User: What surface does this minibinder cover on its target, a bacterial phage Gp37/Gp68 family protein?

Target: MADSTQIEWTDSTWNPVTGCTKITAGCDFCYAERFSERFRGVPGHPFEQGFDLTLRPKRLDQPLHWREPRRIFVNSMSDLFHKEVPVSFIDTVFDTMENASWHTYQVLTKRSSLMARYLRNRYGTKLAPPHIWLGVSIEDAKNAVRLKHLKAAQAATKFVSFEPLIGPVGDVDLEGDLLP

Starting binder: QRERRTLPTDDFGLTIVRVGDHVTATDRNGRPVEFDRDRNEARFRDKDGDSWIAKILSPTRAMLILQ

Reply: It covers an exposed strand and the largely hydrophobic surface around it. Binder Ala62, Leu64 and Leu66 form backbone hydrogen bonds with target Phe162, Val160 and Lys158, respectively. Nearby binder side chains rest against target Trp9, Trp133 and Leu147, while binder Asp46, Asp48 and Asp50 form salt bridges with target Lys151. All structures and binding changes here are computed, not measured.

User: Is the binder mutant Arg5→Val + Leu66→Trp expected to keep, gain or lose binding?

Reply: It is expected to keep it, so the starting design remains the running best. Trp66 preserves the backbone bond to target Lys158 and also reaches Lys151 in a shifted pose, with no net benefit. Position 5 makes no lasting contact either way.

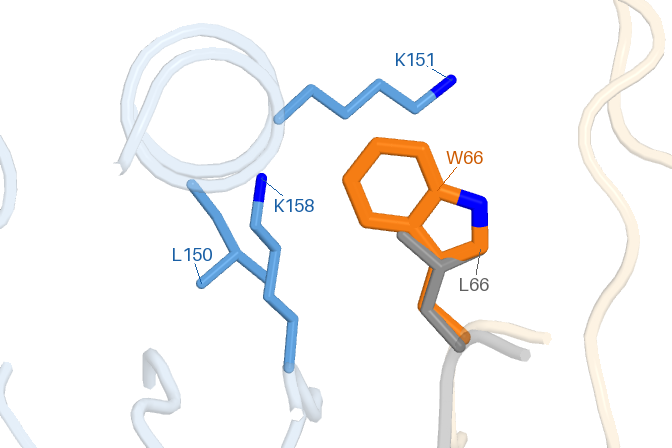
Leu66→Trp beside target Lys151 and Lys158, with the old side chain gray, the new one orange and target residues blue. Here and below, any dashes link polar atoms that lie close in one sampled model; the text counts only contacts that most of the models share.

User: Is Arg4→His + Phe12→Tyr + Leu64→His a favorable change?

Reply: No, predicted binding is far worse, and the mutant cannot be placed reliably. Binder Phe12 and Leu64 both lie against target Phe162 in the running best, so adding polar groups may spoil a hydrophobic patch.

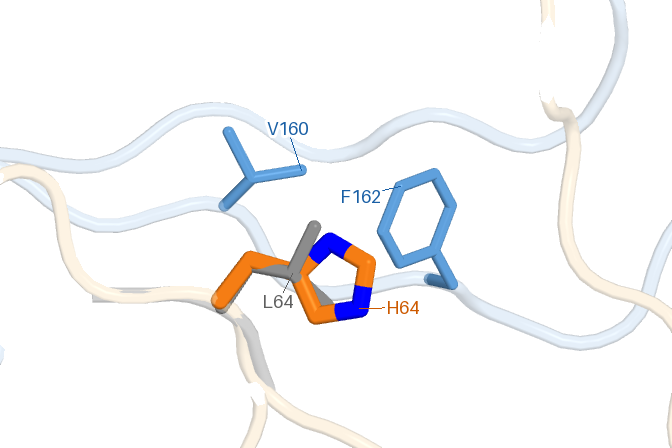
Leu64→His near target Val160 and Phe162.

User: What's the verdict on Pro8→Arg + Arg61→His + Leu64→Ala?

Reply: Indifferent: no real change is predicted, and it is not adopted. Ala64 retains leucine's contacts, His61 trades target Glu163 for Ile166, and Arg8 leaves target Phe162. As the binder shifts, its Leu7 reaches target Glu139 and Asp140, so gains and losses may cancel.

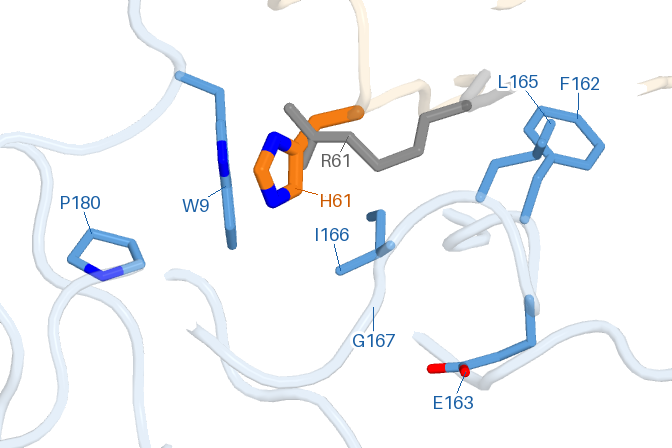
Arg61→His among target Trp9, Glu163 and Ile166.

User: Does Gln1→Ile + Leu7→Arg + Leu64→Gln keep, gain or lose binding?

Reply: It is predicted to lose heavily, with no dependable bound arrangement. Both original leucines touch target Phe162, whose ring probably suits them better than charged or polar replacements.

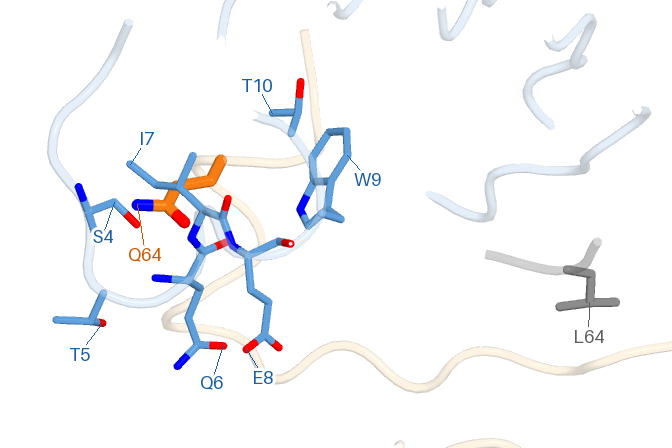
Leu64→Gln, overlaid on the earlier pose, with target Gln6, Ile7 and Trp9.

User: Would Glu3→Arg + Asp11→Glu + Asp46→His + Arg61→Leu be favorable?

Reply: No, computed binding is much weaker, and the binder's placement is uncertain. The mutant removes an acid paired with target Lys151 and replaces the arginine lying against target Trp9 and Glu163. Either could matter, but their effects cannot be separated.

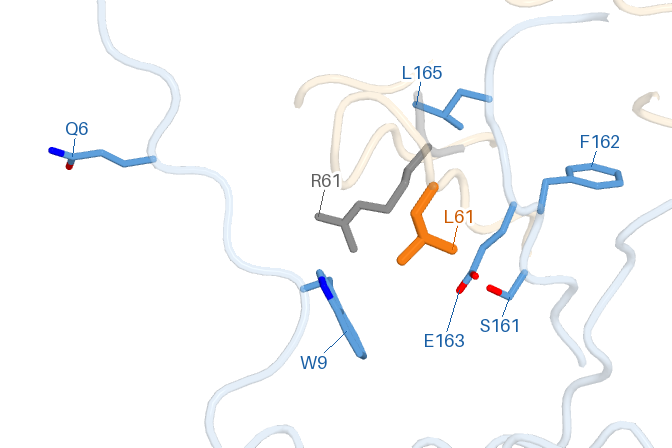
Arg61→Leu near target Trp9 and Glu163.

User: What's the binding verdict on Thr9→Ser + Asn40→Leu + Leu64→Ala?

Reply: Favorable: predicted binding is stronger, and this becomes the running best. Ala64 keeps the backbone bond to target Val160 and the packing against Phe162. Binder Ser9 now grazes target Ile138, while position 40 stays out of steady contact. The smaller alanine may let the binder settle differently, but it also appears in an earlier neutral mutant, so it cannot take sole credit.

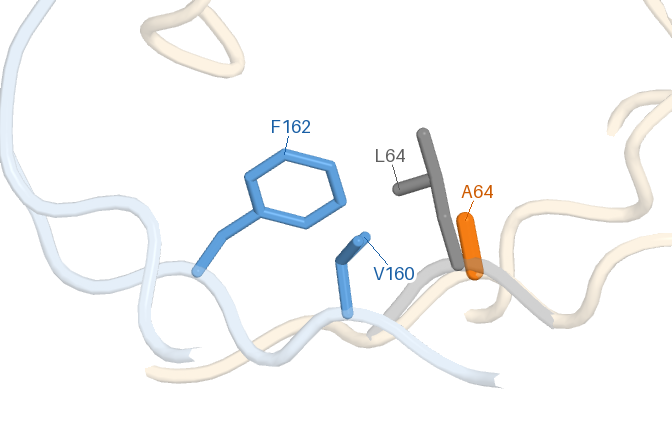
Leu64→Ala beside target Val160 and Phe162.

User: From that design, does Arg2→Tyr + Arg5→Glu + Arg18→Phe + Ala64→Met keep, gain or lose binding?

Reply: A large loss is expected, and no trustworthy pose emerges. Methionine may fit poorly where Ala64 meets target Phe162. Replacing Arg2 could also disturb its packing with target Leu174 and Leu178.

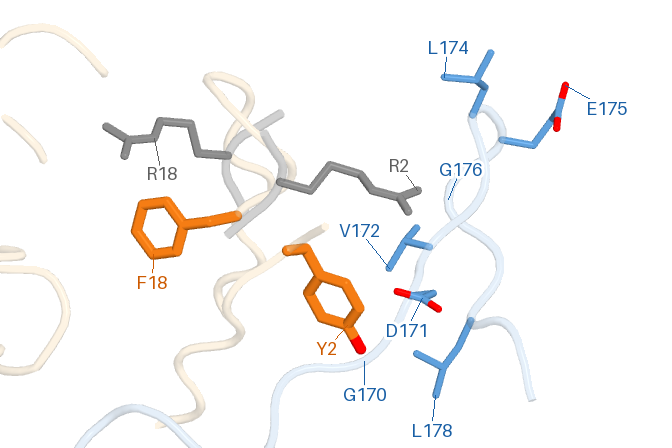
Arg2→Tyr + Arg18→Phe with target Val172, Leu174 and Leu178.

User: Is Leu7→Phe + Pro8→Ser favorable?

Reply: It is predicted to be neutral, so the running best stands. Phe7 meets target Phe162 as leucine does, but Ser8 only brushes that ring and loses proline's contact with target Glu139. Binder Asp11 moves from target Leu147 to hydrogen-bond with the Ala144 backbone, perhaps compensating.

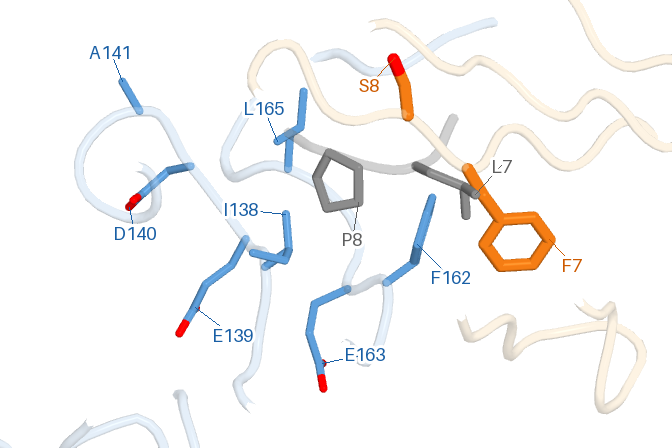
Leu7→Phe + Pro8→Ser near target Glu139 and Phe162.

User: What's the verdict on Arg5→Glu + Pro8→Lys + Arg61→Gln + Leu66→Tyr?

Reply: Unfavorable: modelled binding is weaker. Lys8 gives up proline's packing against target Glu139 and Phe162, and position 61 switches its hydrogen bond from target Ser161 to target Trp9. Gln61 and Tyr66 both pick up neighbors, so touching more of the target is no guarantee of improvement.

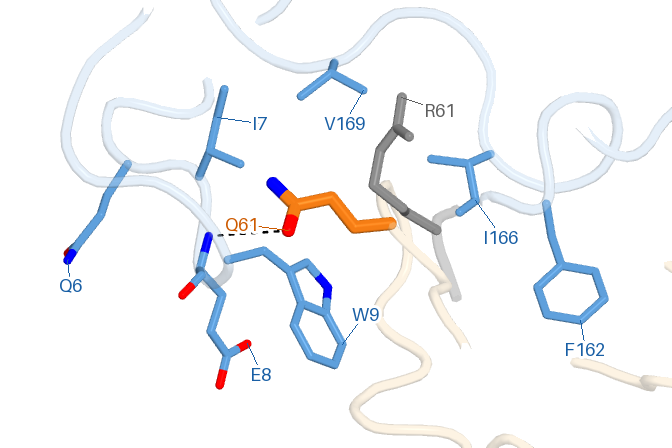
Arg61→Gln with target Ile7, Trp9 and Ile166.

User: Should Arg4→Gln + Ala62→Ser keep, gain or lose binding?

Reply: It is expected to keep it, and is not carried forward. Ser62 holds the backbone bond to target Phe162 and adds a hydrogen bond with Glu163, but loses alanine's packing on the ring, possibly an even trade. Position 4 sheds only faint contacts.

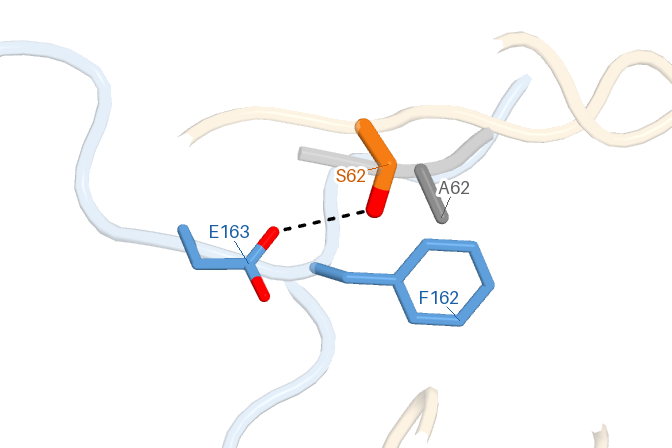
Ala62→Ser beside target Phe162 and Glu163.

User: Is Glu3→Lys + Leu7→Ile + Phe12→Glu + Ile65→Ala a favorable change?

Reply: No, predicted binding falls sharply, leaving no convincing pose. Glu12 puts a charge where phenylalanine meets target Leu147, Val160 and Phe162, and Ala65 shortens the side chain covering target Trp133. Both plausibly undermine hydrophobic packing.

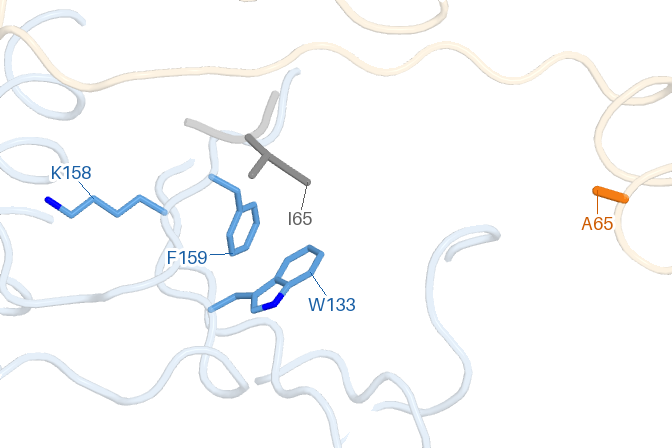
Ile65→Ala, overlaid on the earlier pose, with target Trp133, Lys158 and Phe159.

User: What's the verdict on Pro8→Arg + Phe12→Ile + Ser51→Pro + Ala54→Leu?

Reply: Favorable: computed binding is stronger, making this the running best. Leu54 reaches target Phe162, which alanine does not, while Ile12 stays on that ring but lets go of target Leu147 and Val160. Arg8 only skims target Asp140, and Pro51 has no stable contact. Binder Asp11 shifts onto target Asn143 and Ala144. Fuller enclosure of Phe162 may explain the gain, though no mutation is isolated.

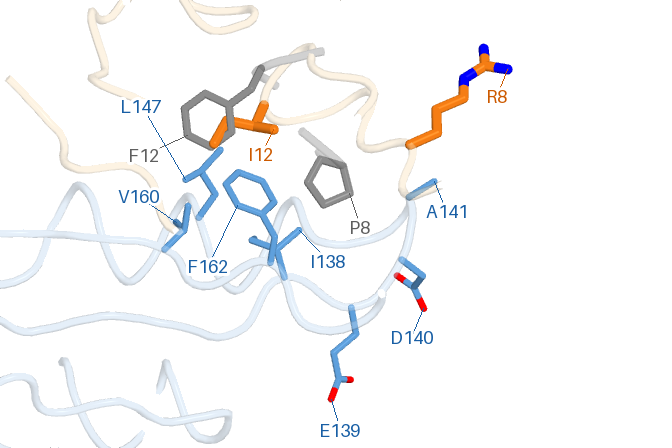
Pro8→Arg + Phe12→Ile with target Asp140, Leu147 and Phe162.

User: On that background, does Leu7→Met + Ile12→Val + Arg18→Val + Glu34→Pro keep, gain or lose binding?

Reply: It is predicted to lose binding. Met7 lacks leucine's contact with target Pro164, Val12 leaves target Phe162 for Ile138 and Leu147, and binder Ile16 comes off target Leu165. Thinner packing around Phe162 is a plausible cause.

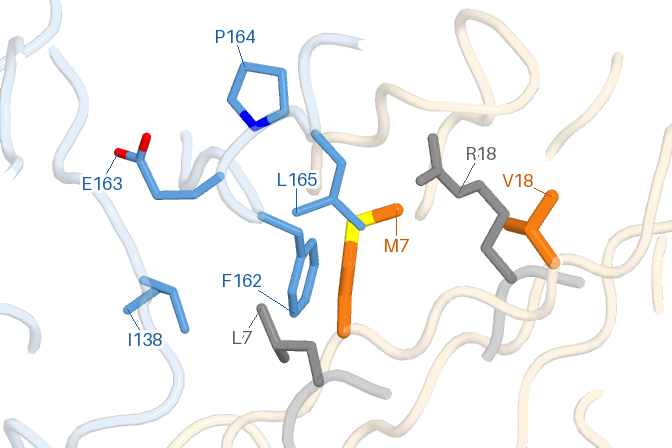
Leu7→Met + Arg18→Val near target Phe162, Pro164 and Leu165.

User: Would Leu7→Phe + Leu66→Met be favorable?

Reply: Yes, predicted binding improves, and both mutations join the running best. Phe7 keeps target Phe162 and Pro164 and spreads onto Ile138, Glu139 and Glu163. Met66 adds packing against target Lys151, and binder Ile12 gains target Leu147. Phe7 reaches only Phe162 in the earlier neutral mutant, so the value of its broad ring may depend on its surroundings.

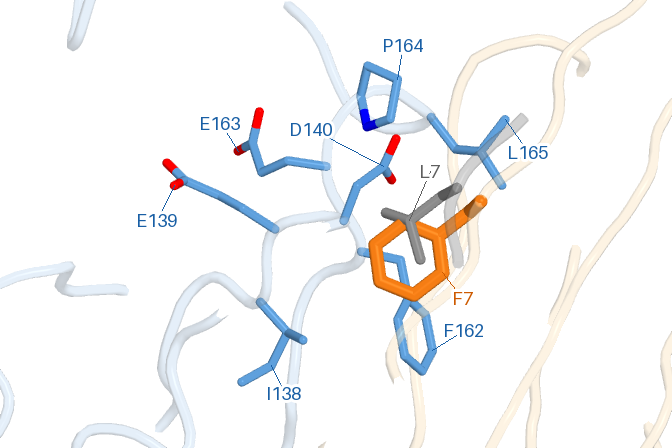
Leu7→Phe among target Ile138, Glu139, Phe162 and Pro164.

User: What's the verdict on Leu54→Val + Lys55→Val + Ala62→Gly?

Reply: Unfavorable: modelled binding is far weaker. Val54 scarcely reaches target Phe162, Gly62 keeps its backbone bond but has no side chain to pack there, and binder Ile12 loses the ring too. This suggests that strand pairing needs side-chain support. Glycine may also loosen the strand.

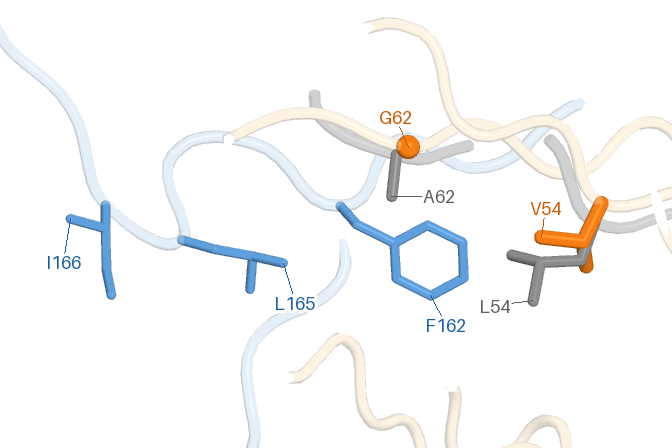
Leu54→Val + Ala62→Gly with target Phe162, Leu165 and Ile166.

User: Is Ser9→Met + Ala64→Tyr expected to keep, gain or lose binding?

Reply: It is expected to lose a great deal, with no reliable placement on the target. Tyrosine probably crowds the spot where Ala64 meets target Val160 and Phe162, although enlarging binder Ser9 beside target Ile138 and Glu139 could contribute.

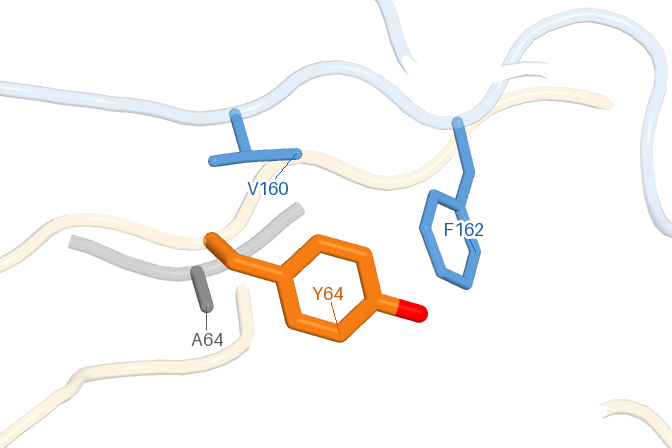
Ala64→Tyr beside target Val160 and Phe162.

User: Is Arg5→Tyr + Ile16→Val + Ala62→Tyr favorable?

Reply: No, predicted binding is weaker. Tyr62 retains alanine's contacts, but Val16 loses target Phe162 and Leu165, and binder Phe7 slips off target Glu139 and Glu163. The shorter valine, or a shift to accommodate tyrosine, may be responsible.

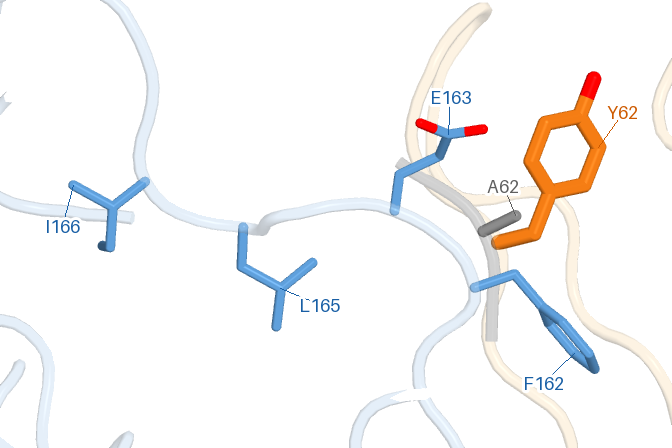
Ala62→Tyr near target Phe162, Glu163 and Leu165.

User: Which design comes out best overall?

Reply: The one that adds Leu7→Phe + Leu66→Met to the earlier gains from Thr9→Ser + Asn40→Leu + Leu64→Ala and Pro8→Arg + Phe12→Ile + Ser51→Pro + Ala54→Leu. Its predicted binding is far better than the starting design's, and its interface is modelled with confidence.

Final binder: QRERRTFRSDDIGLTIVRVGDHVTATDRNGRPVEFDRDRLEARFRDKDGDPWILKILSPTRAMAIMQ

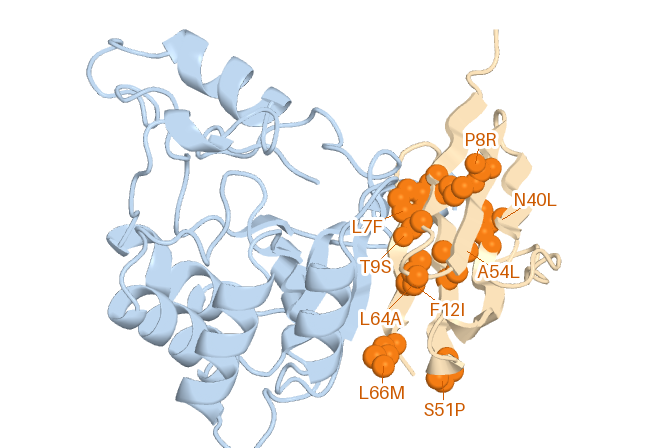
The final complex, with the target pale blue, the binder pale orange and side chains that differ from the start as orange spheres.

User: What does this target want from a binder?

Reply: The predictions favor a paired strand backed by hydrophobic packing around target Phe162. Binder positions 62, 64 and 66 supply the backbone bonds, with small alanines at 62 and 64 and methionine at 66 in the best design. Aromatic Phe7 and aliphatic Ile12, Leu14, Ile16 and Leu54 on the binder surround the target's ring.

Further out, binder Trp52 covers target Leu147 and Val160, binder Leu57, Arg61 and Met63 meet target Trp9, and binder Ile65 lies on target Trp133. The favored polar contacts are acids at binder positions 46, 48 and 50 facing target Lys151, and binder Asp11 bonding to the backbone of target Asn143 and Ala144.

Because the mutations come in groups, the warnings are inferences. The predictions favor avoiding polar or long side chains at binder position 64, glycine or tyrosine at 62, charge at 7 or 12, and any trimming of the hydrophobic residues that enclose target Phe162 in the best design.